The target is a DUF3658 domain-containing protein from Bradyrhizobium, possibly a single domain of it: MQLPASTTEKQLDEIIFSVMKPTWRKTAMMVTYVLDRCKELGLQIEGEVIAARLKVLSDSDRIEGIGDLRSWFHSEVRLKD

The starting design is an 87-residue minibinder: SRKERIKELIEKLKKLRDKAEKEGLTDEDKKEAKTLIKDLLDAADIDPSFQKLILREFIKAVQKGPKEVAKFLDILFEFVDERMKNQ

Modelled complex:
Amino acid sequence: MQLPASTTEKQLDEIIFSVMKPTWRKTAMMVTYVLDRCKELGLQIEGEVIAARLKVLSDSDRIEGIGDLRSWFHSEVRLKD
Amino acid sequence: SRKERIKELIEKLKKLRDKAEKEGLTDEDKKEAKTLIKDLLDAADIDPSFQKLILREFIKAVQKGPKEVAKFLDILFEFVDERMKNQ
């Protein structure tokens, strides 16, 4: 999965962390809120890219994840304490 | 109105959800469900790129069987309800 040329991995991470809360949230809703924020910022990014990044962040222990993050409706994410 | 359209689409999908659980869906029912899901996501202002991924999940549920279709639809209704509360 590839980021658009105008968006860096660091920039996407900053947006994700700005939207994510310490309370558990369904992955599907998290992707939706990040997309809303991207539109506000004038960024063109696909939900698939955001979901993939959430999985990478969870796998590298930068966020909390529960369930299979490839199954957006059956998983949740939150900020680490 | 948009809210009335969403309610209409959810009611049609609930009928298909109930049919799936009782007797399964025909191929025509599956095509109808896919169209209704797309229309529902459009009405709920879900980004097209994310709609594509949600529709892929529907296709997976169809491949697994009618019980999984019903579960998918219940989750979809909750997702749309939550989206509408924040608009």
């Amino acid at each position: 999965m590839q980021l658009p040329a105008s968006t860096t991995e660091k920039q996407l991470d900053e947006i994700i962390f700005s939207v994510m809360k310490p309370t558990w949230r369904k992955t599907a809703m998290m992707v939706t809120y990040v997309l809303d924020r991207c539109k506000e910022l004038g960024l063109q990014i696909e939900g698939e890219v955001i979901a993939a990044r959430l999985k990478v962040l969870s796998d590298s222990d930068r966020i909390e994840g529960i369930g299979d993050l490839r199954s957006w409706f059956h998983s949740e994410v939150r900020l680490k304490d | 109105s948009r809210k009335e359209r969403i309610k209409e689409l959810i009611e049609k999908l609930k009928k298909l959800r109930d049919k799936a659980e009782k007797e399964g869906l025909t191929d025509e029912d599956k095509k109808e469900a896919k169209t209704l899901i797309k229309d529902l996501l459009d009405a709920a202002d879900i980004d097209p790129s994310f709609q594509k991924l949600i529709l892929r999940e529907f296709i997976k549920a169809v491949q697994k069987g009618p019980k999984e279709v019903a579960k998918f639809l219940d989750i979809l209704f909750e997702f749309v309800d939550e989206r509408m509360k924040n608009q």

The site combines a helical surface of the target, including Ala28, Met29, Val31, Thr32 and Leu35, with a loop bearing Trp72, Phe73 and His74. The target's Asp36, Glu46 and Glu48 add negative charge. The binder meets this surface mainly through helices 3 and 4. All structures here are computed, and the effects on binding are estimates drawn from them, untested by experiment. Each variant is built on and compared with the best design so far, called the reference.

## Variant 1: S49L+F50Y

In binder helix 3, Ser49 lies against target Glu46 and hydrogen-bonds to the backbone of target Gly47, while Phe50 nestles among the target's Ala28, Val31, Leu35 and Trp72. The predicted effect of swapping both is strongly negative, and no reliable binding pose emerges. Leucine cannot make serine's side-chain hydrogen bond, and tyrosine brings a hydroxyl to a nonpolar patch, so either could be responsible.

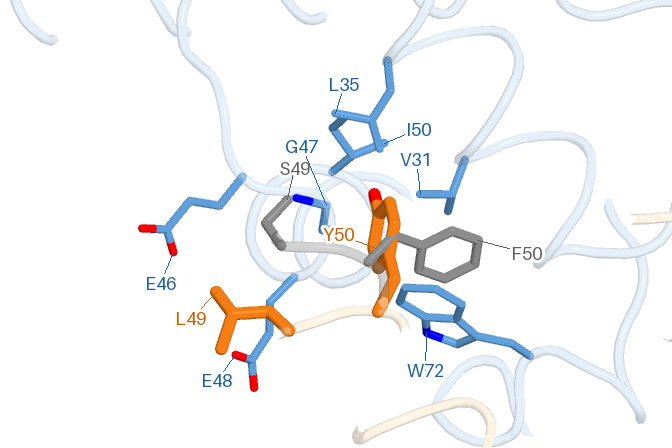
The S49L+F50Y swaps, with old side chains in gray, new ones in orange and target residues, including Val31, Leu35, Glu46 and Trp72, in blue. Each close-up shows one of several predicted models, with close polar atoms joined by dashes; only those that persist from model to model count as bonds in the text.

## Variant 2: D47E+V69A

Asp47, in a binder loop, rests on target Leu35; Val69 in helix 4 has no consistent target contact. The pair is computed to be favorable, and both swaps enter the reference. Glu47 still meets Leu35, while binder Ser49 loses its hydrogen bond and binder Phe72 its contact with target Phe73. These contacts do not explain the gain, and neither swap can be credited alone.

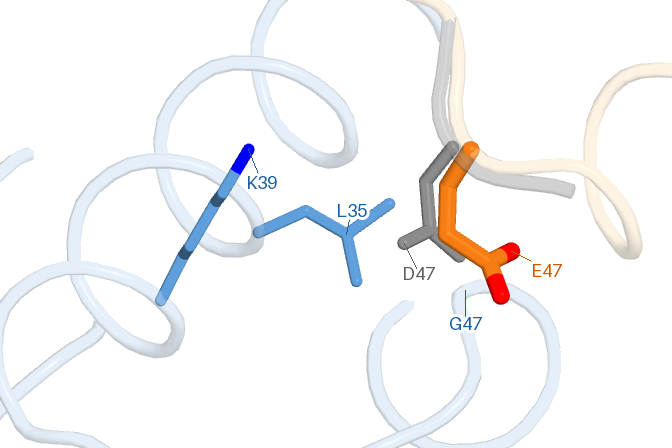
The D47E swap beside target Leu35, Lys39 and Gly47.

## Variant 3: D45N+L53A

The binder's loop residue Asp45 grazes target Lys39, and Leu53 in helix 3 lies against target Glu48 and Trp72. Predicted affinity falls. Asn45 has no regular partner and Ala53 reaches only Trp72, although binder Phe72 and Leu76 gain contact with target Phe73. Reduced packing at position 53 is a plausible cause, but the loop swap may contribute.

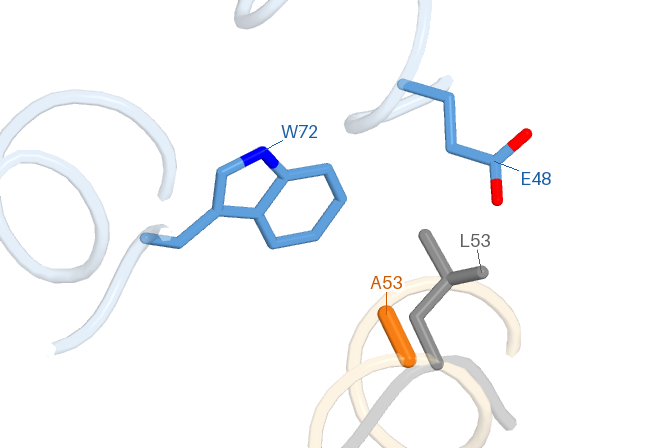
The L53A swap with target Glu48 and Trp72.

## Variant 4: R83Y

Arg83 in binder helix 4 leans on target Thr32 and forms a salt bridge with target Asp36. Tyrosine is predicted to weaken binding greatly. The binder can no longer be placed with confidence, probably because a neutral, rigid ring cannot replace the charge pair.

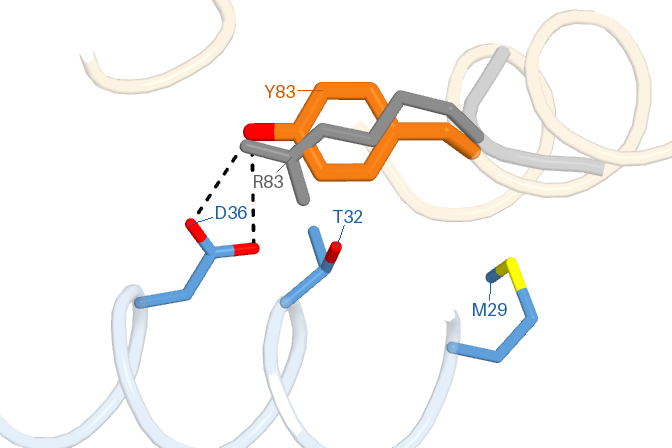
The R83Y swap near target Met29, Thr32 and Asp36.

## Variant 5: E47M

The binder's Glu47 contacts target Leu35 from its loop. Methionine here is computed to be unfavorable, although it touches the same leucine. The contacts offer no explanation, but the result suggests that a more hydrophobic side chain is not enough to improve this position.

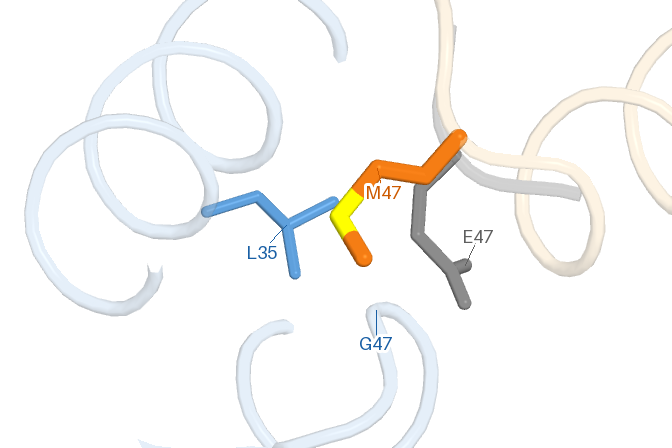
The E47M swap beside target Leu35 and Gly47.

## Variant 6: D45Q+E82Q

Two binder acids become neutral amides: Asp45, which brushes target Lys39, and Glu82 in helix 4, which rests on target Met29. The modelled interface deteriorates sharply, leaving no dependable pose. Lost negative charge may matter, although neither acid has a salt bridge to the target in the reference and their roles cannot be separated.

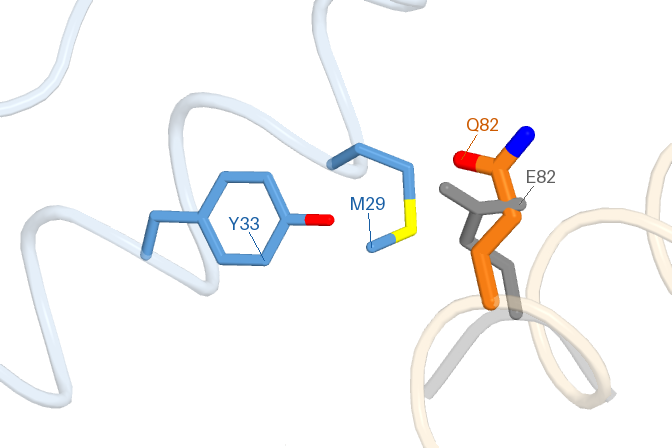
The E82Q swap with target Met29 and Tyr33.

## Variant 7: I54V

Ile54 in binder helix 3 sits against target Phe73, and valine shortens it by one carbon. The predicted effect is negative, and the binder's placement becomes uncertain. Isoleucine's extra reach may be needed to meet the aromatic ring closely.

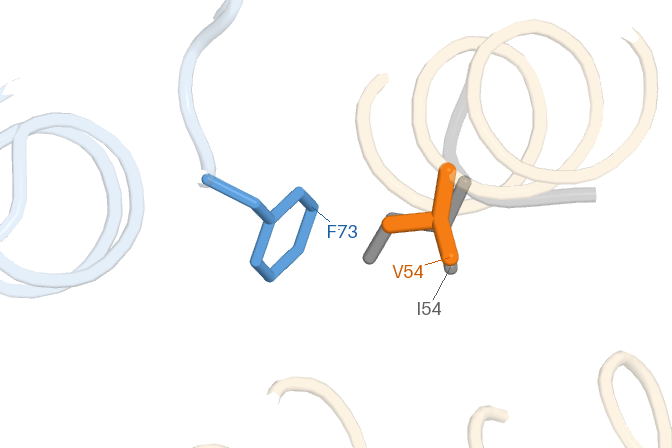
The I54V swap next to target Phe73.

## Variant 8: I75G

Ile75 in binder helix 4 contacts target Phe73 and His74; glycine removes its side chain. Predicted affinity rises substantially, and this variant becomes the reference. Gly75 only skims those residues, but contacts appear along binder helix 3: Ser49 regains its hydrogen bond to target Gly47, the Leu53 backbone hydrogen-bonds to target Trp72, and Glu57 lies against that same tryptophan. Removing bulk probably lets the binder settle better around the aromatic loop, outweighing glycine's usual cost to a helix.

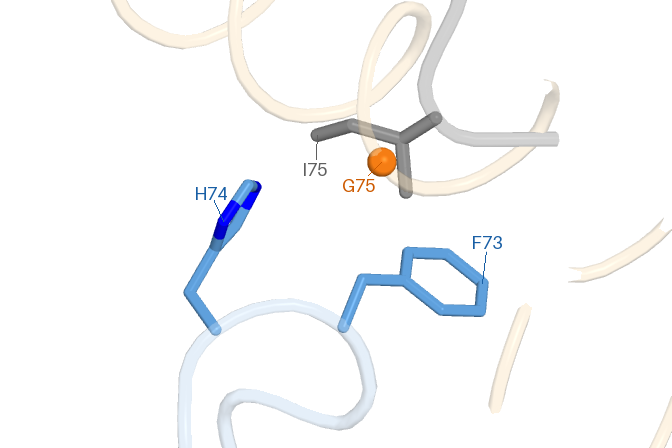
The I75G swap beside target Phe73 and His74.

## Variant 9: L53E+F79L

Binder Leu53 touches target Glu48 and Trp72, while Phe79 in helix 4 covers target Ala28, Met29 and Phe73. Together the swaps are computed to be highly unfavorable. Leu79 keeps the same partners. Glu53 hydrogen-bonds to the backbone of target Gly47 and Glu48, but brings its charge close to target Glu46 and Glu48. Nearby, binder Ser49 loses its contacts, and binder Glu47 trades target Leu35 for a salt bridge with target Lys39. Repulsion likely outweighs the new bonds, though the smaller residue at 79 may also cost packing.

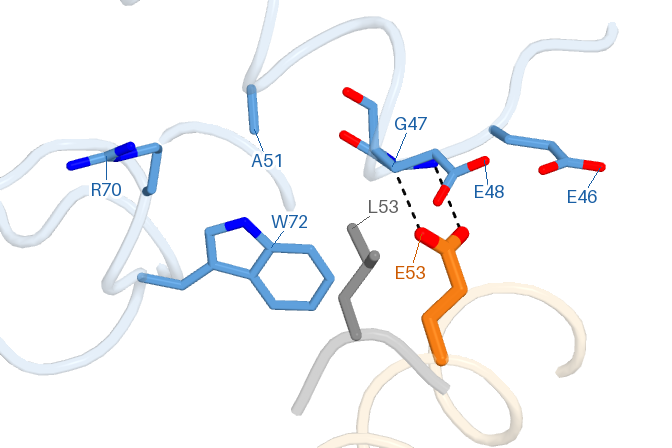
The L53E swap among target residues including Glu46, Gly47, Glu48 and Trp72.

## Variant 10: E57Y

Glu57 in binder helix 3 lies alongside target Trp72. The swap is predicted to weaken binding. Tyr57 keeps that contact, and binder Phe50 and Phe79 add packing with target Leu35 and Thr32, respectively, but binder Leu53 loses its backbone hydrogen bond to Trp72. The bulkier residue may disturb the fit around the tryptophan.

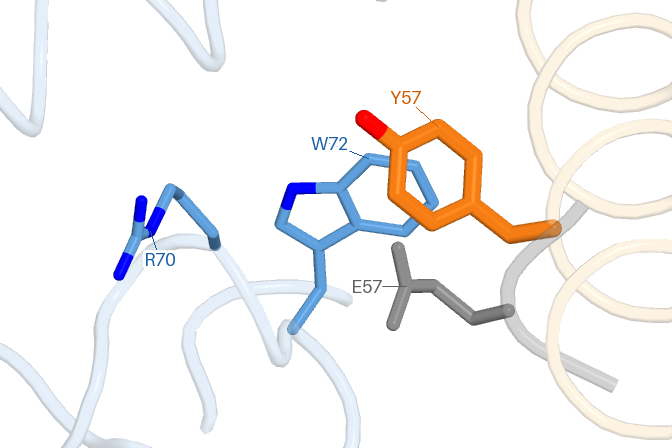
The E57Y swap with target Arg70 and Trp72.

## Variant 11: R83K

Lysine preserves the charge of binder Arg83, the partner of target Thr32 and Asp36. Predicted affinity falls steeply. Lys83 still touches Thr32, but the salt bridge disappears, as does binder Leu53's backbone hydrogen bond. Taken with R83Y, this suggests that pairing with Asp36 needs arginine's reach and broad guanidinium group.

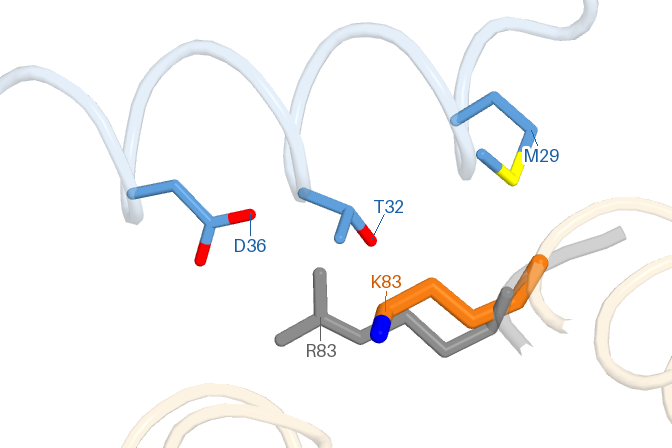
The R83K swap near target Met29, Thr32 and Asp36.

## Variant 12: G75P+L76W

In binder helix 4, Gly75 lightly touches target Phe73 and His74, and Leu76 abuts Phe73. The predicted effect is severely negative, with no trustworthy pose. Proline may distort the helix, tryptophan may crowd the target's aromatic loop, or both.

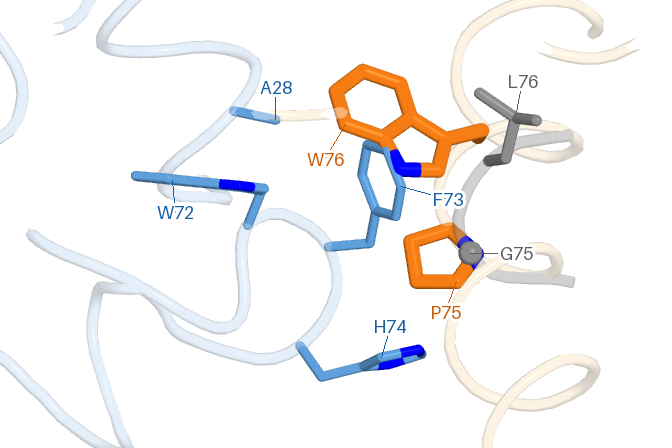
The G75P+L76W variant laid onto the reference pose, with target Ala28, Trp72, Phe73 and His74.

## Variant 13: F50H

Binder Phe50 now contacts target Ala28, Val31 and Trp72. With histidine, the modelled interface deteriorates markedly. His50 keeps these partners, adds target Leu35 and Thr32, and hydrogen-bonds to the latter. However, backbone hydrogen bonds from binder Leu53 to target Trp72 and from binder Lys71 to target His74 vanish, along with binder Glu57's packing. As with the tyrosine tried earlier, a more polar ring seems poorly suited to this patch.

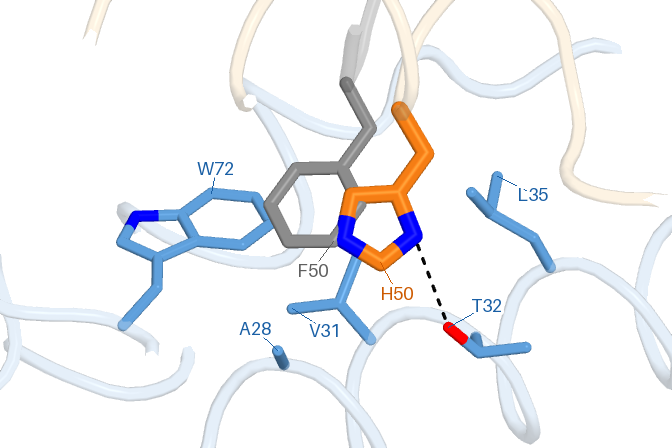
The F50H swap among target Ala28, Val31, Thr32, Leu35 and Trp72.

## Variant 14: E47A+E57I

The binder's Glu47 and Glu57 rest on target Leu35 and Trp72, respectively. Making both nonpolar is computed to be very unfavorable. Ala47 scarcely reaches Leu35, and binder Ser49 shifts its hydrogen bond from target Gly47 to Glu46. Ile57 still meets Trp72, but binder Leu53's backbone bond is lost. Both swaps may contribute, since replacing either glutamate alone with another residue also lowers predicted affinity.

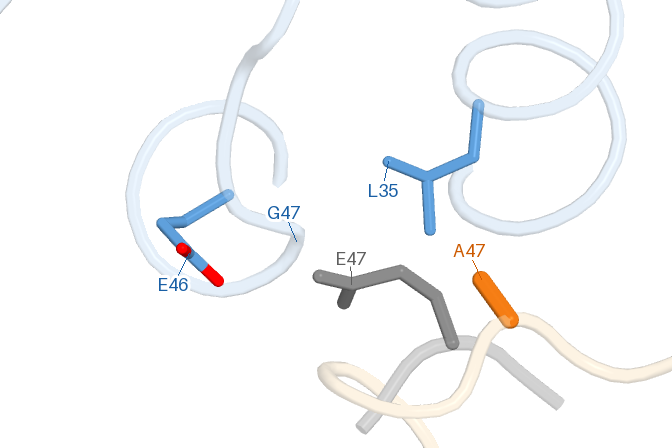
The E47A swap beside target Leu35, Glu46 and Gly47.

## Variant 15: L76G+F79G

Binder Leu76 and Phe79 both contact target Phe73, and Phe79 also reaches target Ala28 and Met29. The two glycines are predicted to weaken binding drastically, and no clear pose remains. Unlike Ile75, this pair probably supplies essential hydrophobic packing, and further glycines may also loosen helix 4.

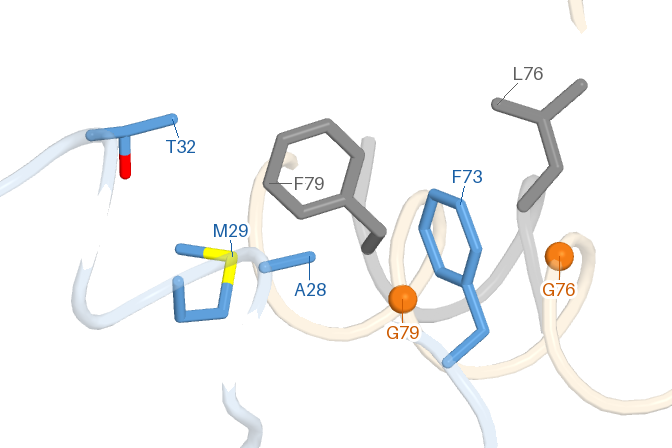
The L76G+F79G swaps with target Ala28, Met29, Thr32 and Phe73.

## Variant 16: E82P

Glu82, late in binder helix 4, lies against target Met29. Proline has a large negative predicted effect, and the binding mode is unresolved. Lacking a backbone amide hydrogen, it likely disrupts the turn that positions binder Arg83, although loss of the glutamate itself could matter, as in D45Q+E82Q.

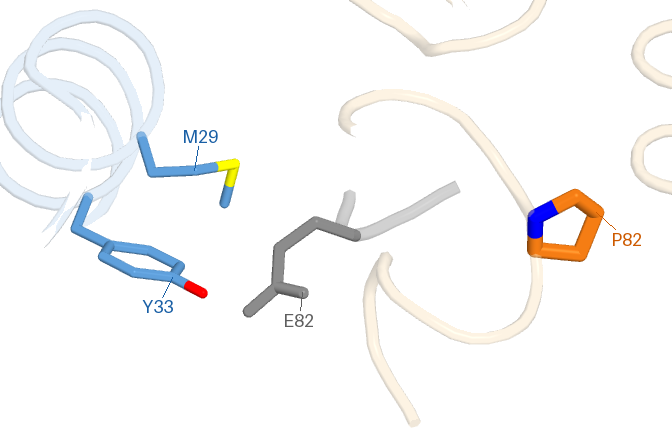
The E82P variant laid onto the reference pose, with target Met29 and Tyr33.

## Variant 17: F50K

Lysine replaces the binder ring that sits among target Ala28, Val31 and Trp72. Predicted affinity falls sharply, and no convincing pose is found. The likely cause is the cost of burying a charge in nonpolar surroundings, consistent with the other polar swaps here.

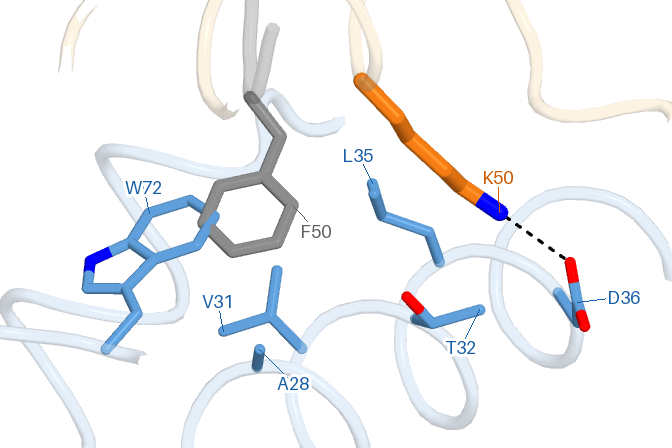
The F50K swap among target Ala28, Val31, Thr32, Leu35, Asp36 and Trp72.

## The final design and what the target favors

The best design carries D47E+V69A+I75G and is predicted to bind far better than the starting design, with a confidently modelled interface: SRKERIKELIEKLKKLRDKAEKEGLTDEDKKEAKTLIKDLLDAADIEPSFQKLILREFIKAVQKGPKEAAKFLDGLFEFVDERMKNQ

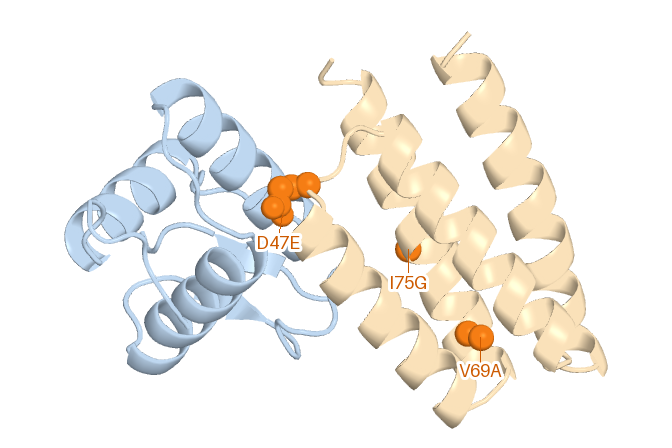
The final complex, with the target in pale blue, the binder in pale orange and side chains that differ from the start as orange spheres.

The predictions favor a hydrophobic center on the binder: phenylalanine at 50 against target Ala28, Val31 and Trp72, leucine at 53 against Trp72, and Ile54, Leu76 and Phe79 around target Phe73. Position 75 appears to need room, with glycine preferred to isoleucine beside the aromatic loop.

Around this center, the models favor arginine at 83 for target Asp36 and glutamates at 47, 57 and 82. Binder Arg56 and Glu78 form salt bridges with target Glu48 and Lys26, respectively, though no variant tests them. Hydrogen bonds from binder Ser49 and the Leu53 backbone accompany the best fit.

The predictions argue against polar side chains at 50 and lysine or tyrosine at 83. They also disfavor proline in helix 4 and, on the evidence of paired swaps, an acid at 53 or stripping the side chains from 76 and 79. Added contacts appear to be of little value when they disturb the fit around the target's Trp72 and Phe73.